The starting design is an antibody Fv directed at a bacterial DUF433 domain-containing protein. Its heavy chain lies across a helical face of the target, while CDR-H3 and the light chain meet neighbouring loops. All structures and binding effects described here are computed, and none is measured.

Target sequence: METTLLNRITNNPAILTGKPVIRGMRISVEQILKMLARGISHEDILEEFPLLEDDDIKACLVYAANMISHDVERA

Starting design: VH: QVQLVQSGAEVKKPGASVKVSCKAFGYIFLAHYLHWVRQAPGQGLEWVGWIDAVDDETNYAQKFQGRVTMTRDTSISTAYMELSRLRSDDTAVYYCARAQSPGDGLDIWGQGTMVTVSS VL: DIQMTQSPSSVSASVGDRVTIACRASESIYDNLNWYQQRPGKAPQLLIYAADNLESGVPSRFSGSGSGTDFTLTINSLQPEDFATYYCQQDYSGLSTFGGGTKLEIK

Structure prediction before any mutation:
Amino acid sequence: METTLLNRITNNPAILTGKPVIRGMRISVEQILKMLARGISHEDILEEFPLLEDDDIKACLVYAANMISHDVERA
Amino acid sequence: QVQLVQSGAEVKKPGASVKVSCKAFGYIFLAHYLHWVRQAPGQGLEWVGWIDAVDDETNYAQKFQGRVTMTRDTSISTAYMELSRLRSDDTAVYYCARAQSPGDGLDIWGQGTMVTVSS
Amino acid sequence: DIQMTQSPSSVSASVGDRVTIACRASESIYDNLNWYQQRPGKAPQLLIYAADNLESGVPSRFSGSGSGTDFTLTINSLQPEDFATYYCQQDYSGLSTFGGGTKLEIK
């Protein structure tokens, strides 16, 4: 489950210079997390970005949690 | 309707500053970047910079470093561009424009603000 | 800084013609290239984003192609309303640059 969600997060030097992004789109994990931190609701994010799916937001959260774990061996 | 509405035309003398406003309607202001682009009479488009509405992060073209400041007020969904130490070649129409999500282009443009710098 | 060279600087064509406009980046920008149309006295309008994606509401006679450093905007079956100036823009590295523009005149 977490591995399936994390597959939604990609790095590609062609897109935002390699920042973690959602499914190859030009929207970063960082930007989603900043919006959540400002209190923008899950529903409002999905309305604003119709190409996003519910699991994309979950993937951003799982990605952030993994970064905190200090485990860099995820492939 | 999604739109950007800019403040009115300005006439300034060399050495002064100008502050142009850009008010957003119909979308989540915090979810997008706002760019500023200028166009001198009869000339092409020139990128000035962007501001990330969520946290005030900015990035400016090198030509404008030290003379431009971009800010925003999230309570009124408004972005600002201030250009200081004006000179005659700063005479231009200044546009604000929204970065298209997921950031693939400038999909909404303001109507433009004419700034004239003359002695 | 990534420089964008646009050619030709102007072109004259007739209604129904096919017109091709070129844009070249000084280094690879992958597909991070947008095209805009600007009618006289109006703000620019987005036509194409990410090299080849047509913006919603833009007629299908417009198309974009290219990647890396060489990009092309094509207008098939030119219409009178296509009289305008066209700009390319790179948005790759957090800094953006516009091409010099191409003025399209309808005979």

Numbering runs sequentially along each chain. Heavy-chain Ile28, Leu30, Ala31 and His32 cover a patch around target Ile40, Glu48 and Phe49. Heavy-chain Val54 rests against target Lys34 and Arg38, and its acidic neighbours Asp52, Asp55 and Glu57 pair with that lysine. Target Arg26 is held by heavy-chain Pro102 and Asp104 and light-chain Asn32, while light-chain Tyr30 and Tyr92 meet the target loop containing Pro13, Ala14 and Thr17.

## Round 1: CDR-H3 and CDR-L1

Heavy-chain Gly103Val with light-chain Tyr30Gly is predicted to impair binding severely. The valine reaches target Leu16, but glycine cannot replace the ring that covered target Pro13 and Ala14. That loss is a plausible cause, though the two mutations are not separated.

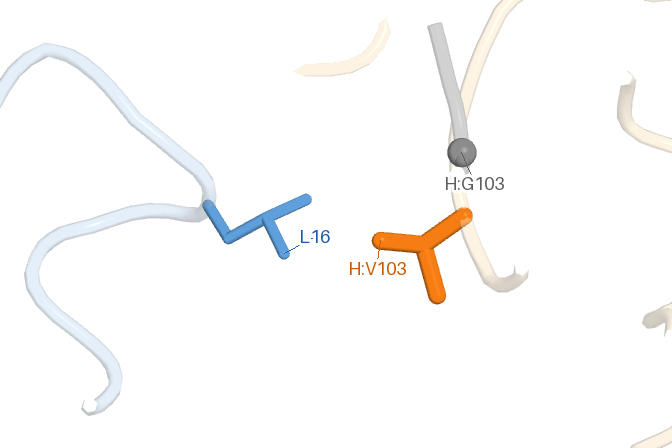
Heavy-chain Gly103Val by target Leu16, with the old binder laid onto the new pose, the old residue gray, the new orange and the target blue. Each close-up shows one of several predicted models, with close polar atoms joined by dashes; the text goes by what most predictions agree on, which may be fewer bonds.

## Round 2: CDR-H2

Heavy-chain Val54Ile is predicted to improve binding and gives the current lead. Isoleucine keeps the contacts with target Lys34 and Arg38, including a backbone hydrogen bond to the latter, and also reaches target Met35. A snugger fit from this compact, branched side chain apparently outweighs the salt bridges that heavy-chain Asp52 and Glu57 lose.

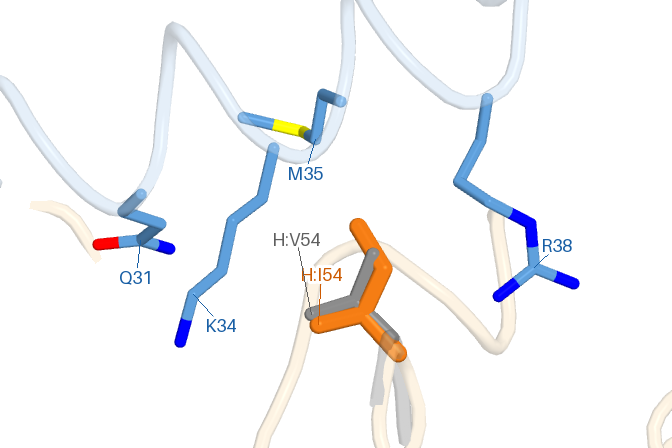
Heavy-chain Val54Ile among target Gln31, Lys34, Met35 and Arg38.

## Round 3: CDR-H3

Heavy-chain Ser101Tyr and Pro102Asp leave predicted affinity about the same. Both positions only graze the target in the current lead. Tyrosine now lies against target Ile27 and Phe49, and aspartate hydrogen-bonds to target Ser28. The cost of stripping water from a carboxylate may offset these gains.

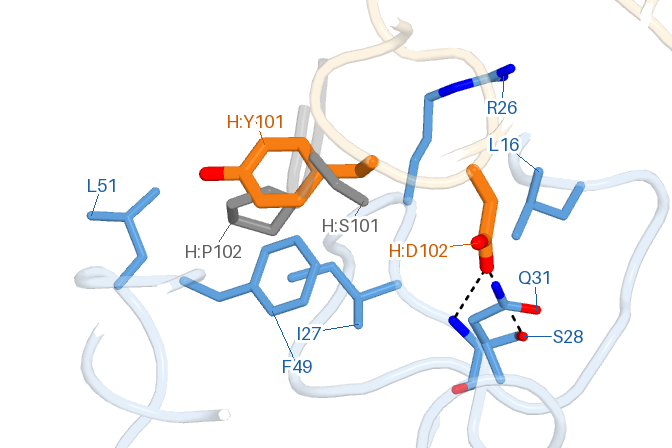
Overlay of heavy-chain Ser101Tyr and Pro102Asp near target Arg26, Ile27, Ser28 and Phe49.

## Round 4: CDR-H1 and CDR-H3

The calculation is roughly indifferent to heavy-chain Ala31Leu, His32Arg and Asp104Gln. Leucine extends to target Met35 and Ile40, but heavy-chain Ile28 and Leu30 lose touch with the latter. Arginine gains a salt bridge to target Glu48 as glutamine gives up one to target Arg26, so the exchanges may cancel.

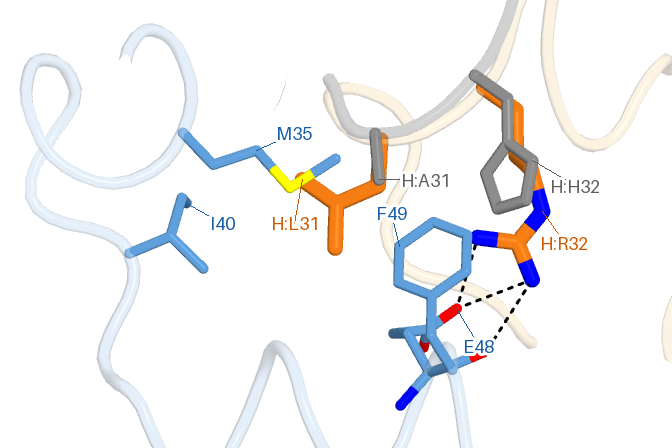
Heavy-chain Ala31Leu and His32Arg with target Met35, Ile40, Glu48 and Phe49.

## Round 5: CDR-H1 and CDR-L3

With heavy-chain Tyr27Arg and Ile28Lys plus light-chain Tyr92Phe, predicted affinity decreases sharply. Arginine and lysine form salt bridges with target Glu48 and Asp44 respectively, and phenylalanine stays on target Thr17. However, heavy-chain position 28 loses its nonpolar contact with target Ile40 and its backbone hydrogen bond to target Glu48. Surface charge pairs are probably a poor substitute for that fit.

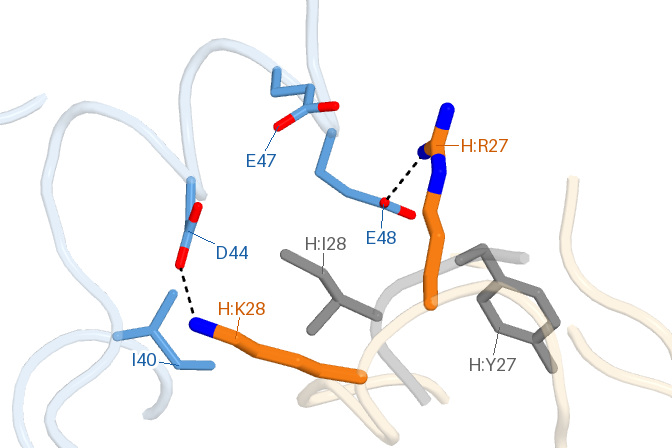
Heavy-chain Tyr27Arg and Ile28Lys near target Ile40, Asp44, Glu47 and Glu48.

## Round 6: CDR-H3

Heavy-chain Gly103Gln has little predicted effect. Where glycine only brushed target Arg26, glutamine makes a backbone hydrogen bond to it and also engages target Leu16. Possibly balancing this, heavy-chain Asp104 sits less closely against target Arg26 and light-chain Tyr92 leaves target Thr17.

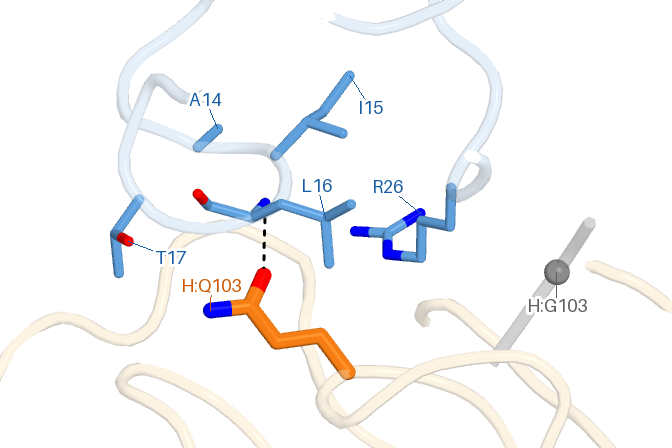
Overlay of heavy-chain Gly103Gln by target Leu16, Thr17 and Arg26.

## Round 7: CDR-H1 and CDR-H3

Heavy-chain Ile28His, Ala31Ser and Pro102Trp are strongly disfavored by the calculation. Histidine drops the contact with target Asp44, and serine loses those with target Gln31 and Glu48 while gaining Met35. Tryptophan spreads over target Leu16, Thr17 and Lys19. Either a more polar CDR-H1 or a bulkier CDR-H3 could be responsible.

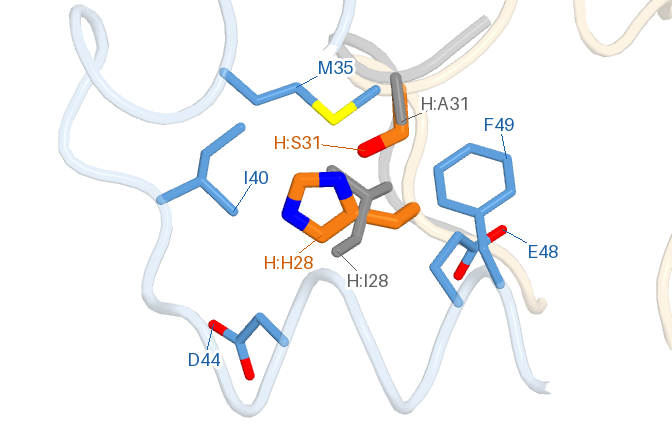
Heavy-chain Ile28His and Ala31Ser with target Met35, Ile40, Asp44, Glu48 and Phe49.

## Round 8: CDR-L1

Predicted affinity holds steady with light-chain Tyr30Phe. Either ring leans on target Ala14, which suggests that the hydroxyl contributes little.

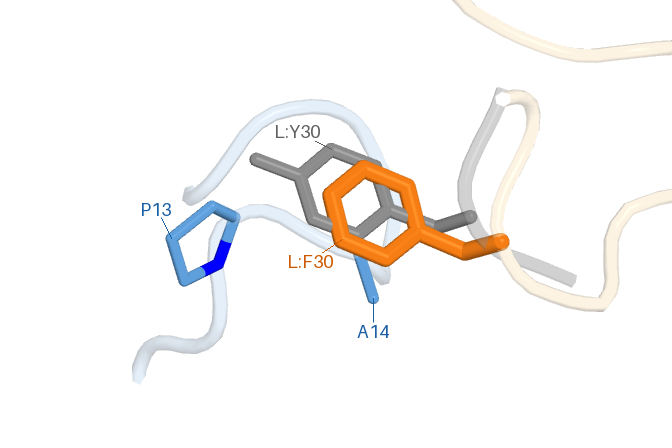
Light-chain Tyr30Phe beside target Pro13 and Ala14.

## Round 9: CDR-H2

For heavy-chain Ile54Met, the predicted effect is negative. Methionine touches target Lys34, Met35 and Arg38 just as isoleucine does, so the contacts do not explain the result. Its flexible, unbranched chain may cost more to hold in place.

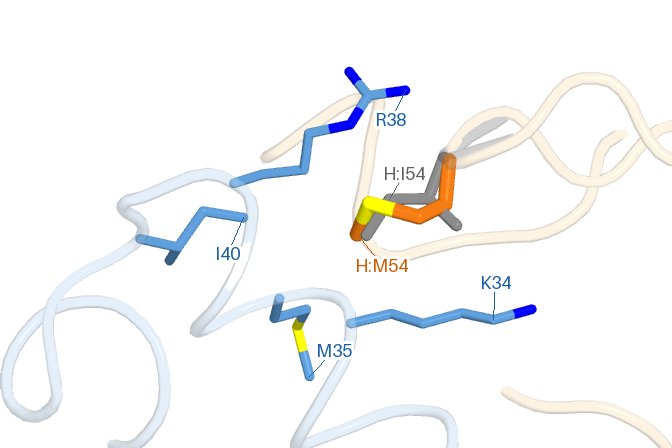
Heavy-chain Ile54Met among target Lys34, Met35, Arg38 and Ile40.

## Round 10: CDR-L3

Light-chain Tyr92Phe alone is about neutral in the calculation, although the ring's contact with target Thr17 becomes glancing. This points to the heavy-chain pair as the likely source of the loss in round 5.

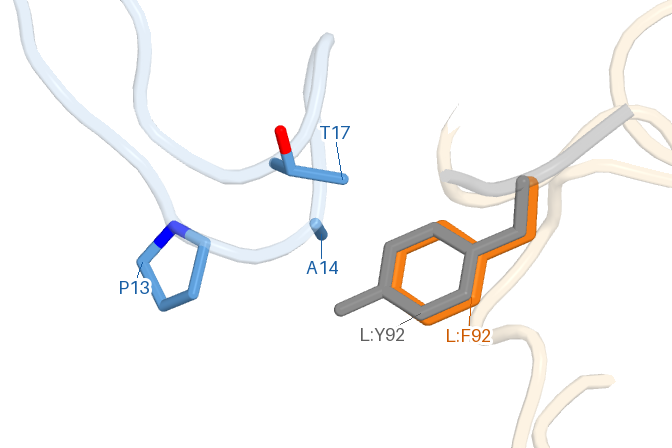
Light-chain Tyr92Phe near target Pro13, Ala14 and Thr17.

## Round 11: CDR-H3 and CDR-L1

Combining heavy-chain Arg98Gly with light-chain Tyr30Phe is predicted to impair binding greatly, and the antibody can no longer be placed reliably on the target. The light-chain mutation is tolerated alone, which implicates Arg98Gly. Since the arginine only skims target Glu48, its role may be to support the base of CDR-H3.

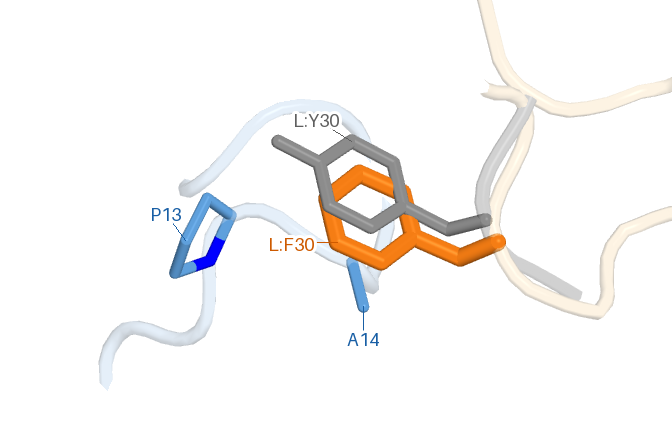
Light-chain Tyr30Phe with target Pro13 and Ala14.

## Round 12: CDR-H3 and CDR-L1

Heavy-chain Pro102Glu and light-chain Tyr30Trp bring no clear change in predicted affinity. Glutamate replaces a marginal contact with one on target Leu16 and a salt bridge to target Lys19, while tryptophan keeps a ring on target Ala14. Heavy-chain Leu30 slips off target Ile40, perhaps cancelling any gain.

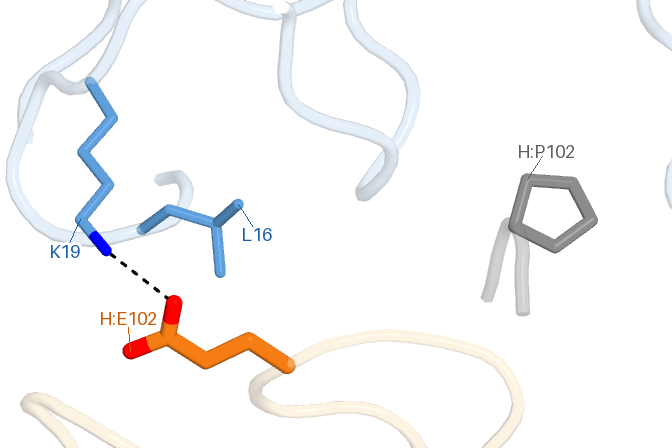
Overlay of heavy-chain Pro102Glu by target Leu16 and Lys19.

## Round 13: CDR-H2 and CDR-L1

The predicted effect of heavy-chain Asp55Glu with light-chain Tyr30Asn is strongly negative. The modelled pose is too uncertain to show new contacts. A longer acid could disturb the salt bridge to target Lys34, while removing the ring from target Ala14 echoes round 1. Neither cause is isolated.

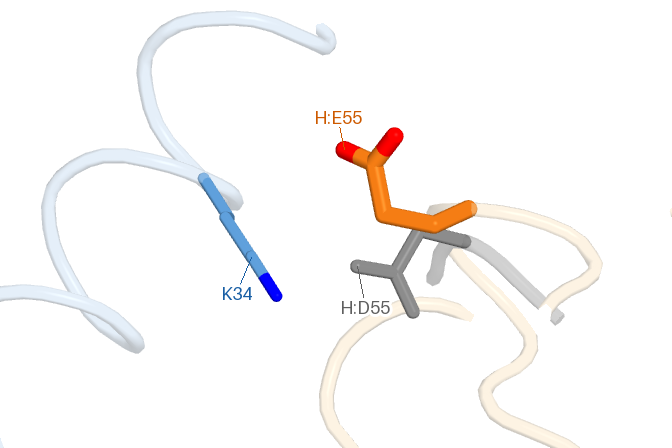
Heavy-chain Asp55Glu with target Lys34.

## Round 14: CDR-L3

Light-chain Ser93Asn is neither favored nor disfavored by the calculation. Both small polar residues make only faint contact with target Thr17, as expected at the rim of an interface.

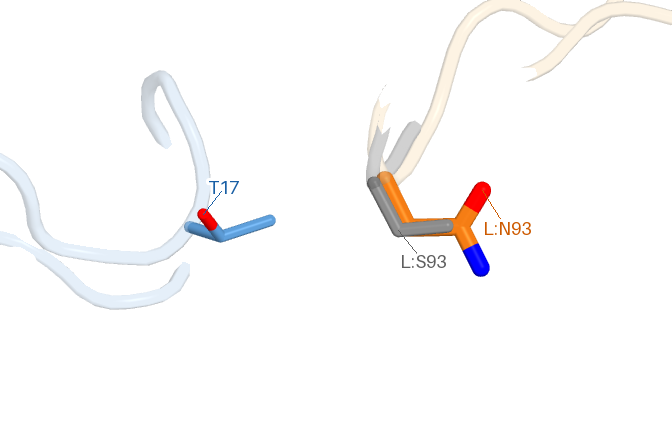
Light-chain Ser93Asn near target Thr17.

## Round 15: CDR-H2

With heavy-chain Ile54Tyr, predicted affinity decreases steeply. Tyrosine still meets target Lys34 and Arg38 but loses both target Met35 and the backbone hydrogen bond. Heavy-chain Leu30 also parts from target Ile40. The ring seems too bulky for the space isoleucine fills.

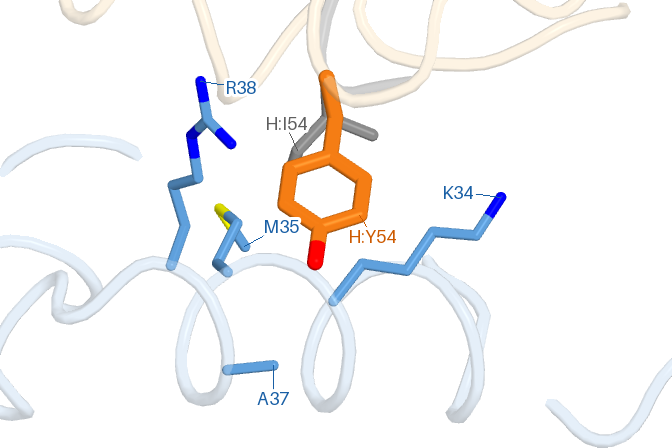
Heavy-chain Ile54Tyr among target Lys34, Met35, Ala37 and Arg38.

## Round 16: CDR-H1 and CDR-H3

Heavy-chain His32Tyr and Gly103Gln are predicted to leave binding much as it is. Tyrosine reproduces histidine's hydrogen bond to target Glu48 and its contact with target Phe49. Glutamine bonds to the backbone of target Leu16 and Thr17, but heavy-chain Asp104 again loosens against target Arg26, suggesting the same trade as in round 6.

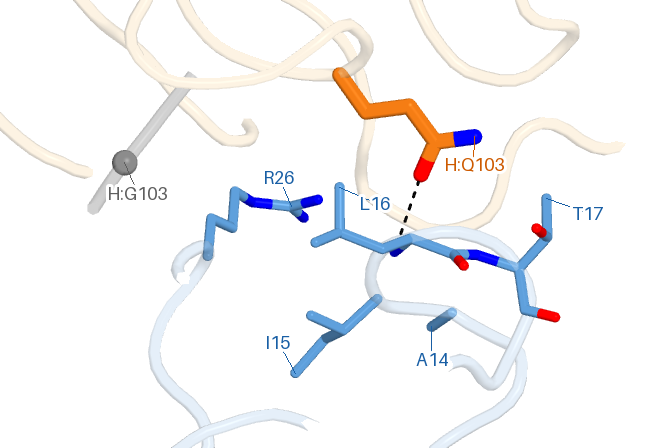
Overlay of heavy-chain Gly103Gln near target Ala14, Leu16, Thr17 and Arg26.

## Round 17: CDR-H1 and CDR-H3

Heavy-chain His32Tyr with Asp104Thr is favored by the calculation, and both join Val54Ile in the current lead. Tyrosine keeps the contacts with target Glu48 and Phe49, and threonine stays against target Arg26 without the salt bridge. Heavy-chain Gln100 gains hydrogen bonds to target Arg26 and Gln31 and touches target Phe49. CDR-H3 may settle better, but those gains also appear in round 6 without benefit, so the contacts are an incomplete explanation. Neither mutation is tested alone.

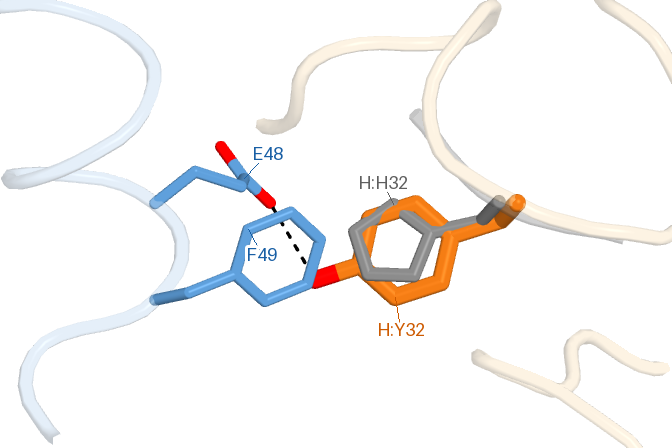
Heavy-chain His32Tyr beside target Glu48 and Phe49.

## Round 18: CDR-H1 and CDR-H3

With heavy-chain Ile28Leu, Gln100Val and Ser101Asn, predicted affinity increases, and all three are carried forward. Leucine lets go of target Asp44 but preserves the contacts with target Ile40 and Glu48. Valine retains target Phe49 and the backbone hydrogen bond to target Gln31, while asparagine bonds to that glutamine and touches target Leu16. Both CDR-H3 positions give up hydrogen bonds to the backbone of target Arg26, a residue that heavy-chain Gly103 now engages. The benefit may come from this rearrangement, but it can be assigned only to the set.

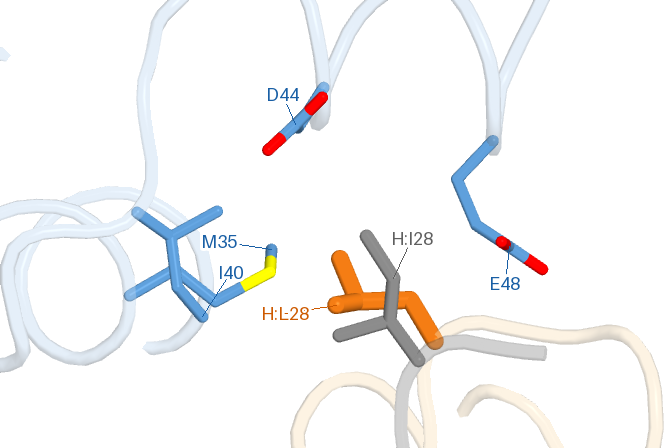
Heavy-chain Ile28Leu with target Met35, Ile40, Asp44 and Glu48.

## The resulting design

The best design carries heavy-chain Ile28Leu, His32Tyr, Val54Ile, Gln100Val, Ser101Asn and Asp104Thr, with the light chain unchanged. These mutations are predicted to improve binding greatly over the start, and the interface is modelled with confidence.

Final design: VH: QVQLVQSGAEVKKPGASVKVSCKAFGYLFLAYYLHWVRQAPGQGLEWVGWIDAIDDETNYAQKFQGRVTMTRDTSISTAYMELSRLRSDDTAVYYCARAVNPGTGLDIWGQGTMVTVSS VL: DIQMTQSPSSVSASVGDRVTIACRASESIYDNLNWYQQRPGKAPQLLIYAADNLESGVPSRFSGSGSGTDFTLTINSLQPEDFATYYCQQDYSGLSTFGGGTKLEIK

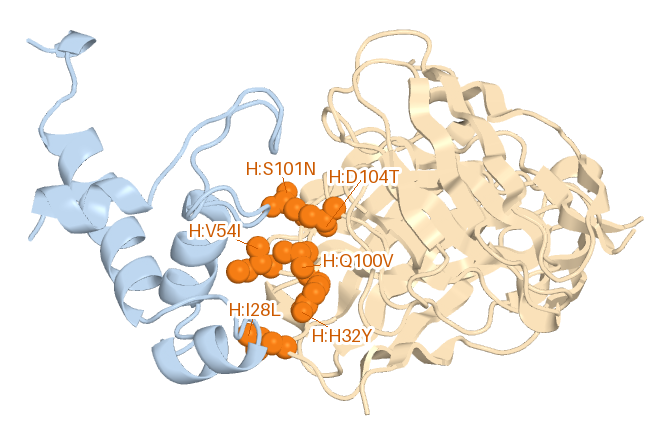
The final complex, with the target pale blue, the binder pale orange and side chains that differ from the start as orange spheres.

## What this target wants

On the helical face, the predictions favor medium-sized, branched nonpolar side chains. The clearest case is heavy-chain position 54, against target Lys34, Met35 and Arg38, where isoleucine is preferred to shorter valine, flexible methionine and especially bulky tyrosine. Heavy-chain position 28 suits leucine or isoleucine on target Ile40, and position 32 suits a residue such as tyrosine that bonds to target Glu48 while touching Phe49. Heavy-chain Asp55 remains the partner of target Lys34.

In CDR-H3, the favored combination is heavy-chain Val100, Asn101 and Thr104, modest side chains that meet target Phe49, Gln31 and Arg26. Light-chain position 30 accepts tyrosine, phenylalanine or tryptophan over target Ala14.

The predictions argue against replacing heavy-chain Arg98 with glycine. On evidence from combined mutations only, they also discourage removing the ring at light-chain position 30 or placing lysine or histidine at heavy-chain position 28. Extra salt bridges are a poor guide here: mutated residues that form new ones appear only in neutral or disfavored designs, whereas rounds 2 and 17 give up salt bridges and are still predicted to improve binding.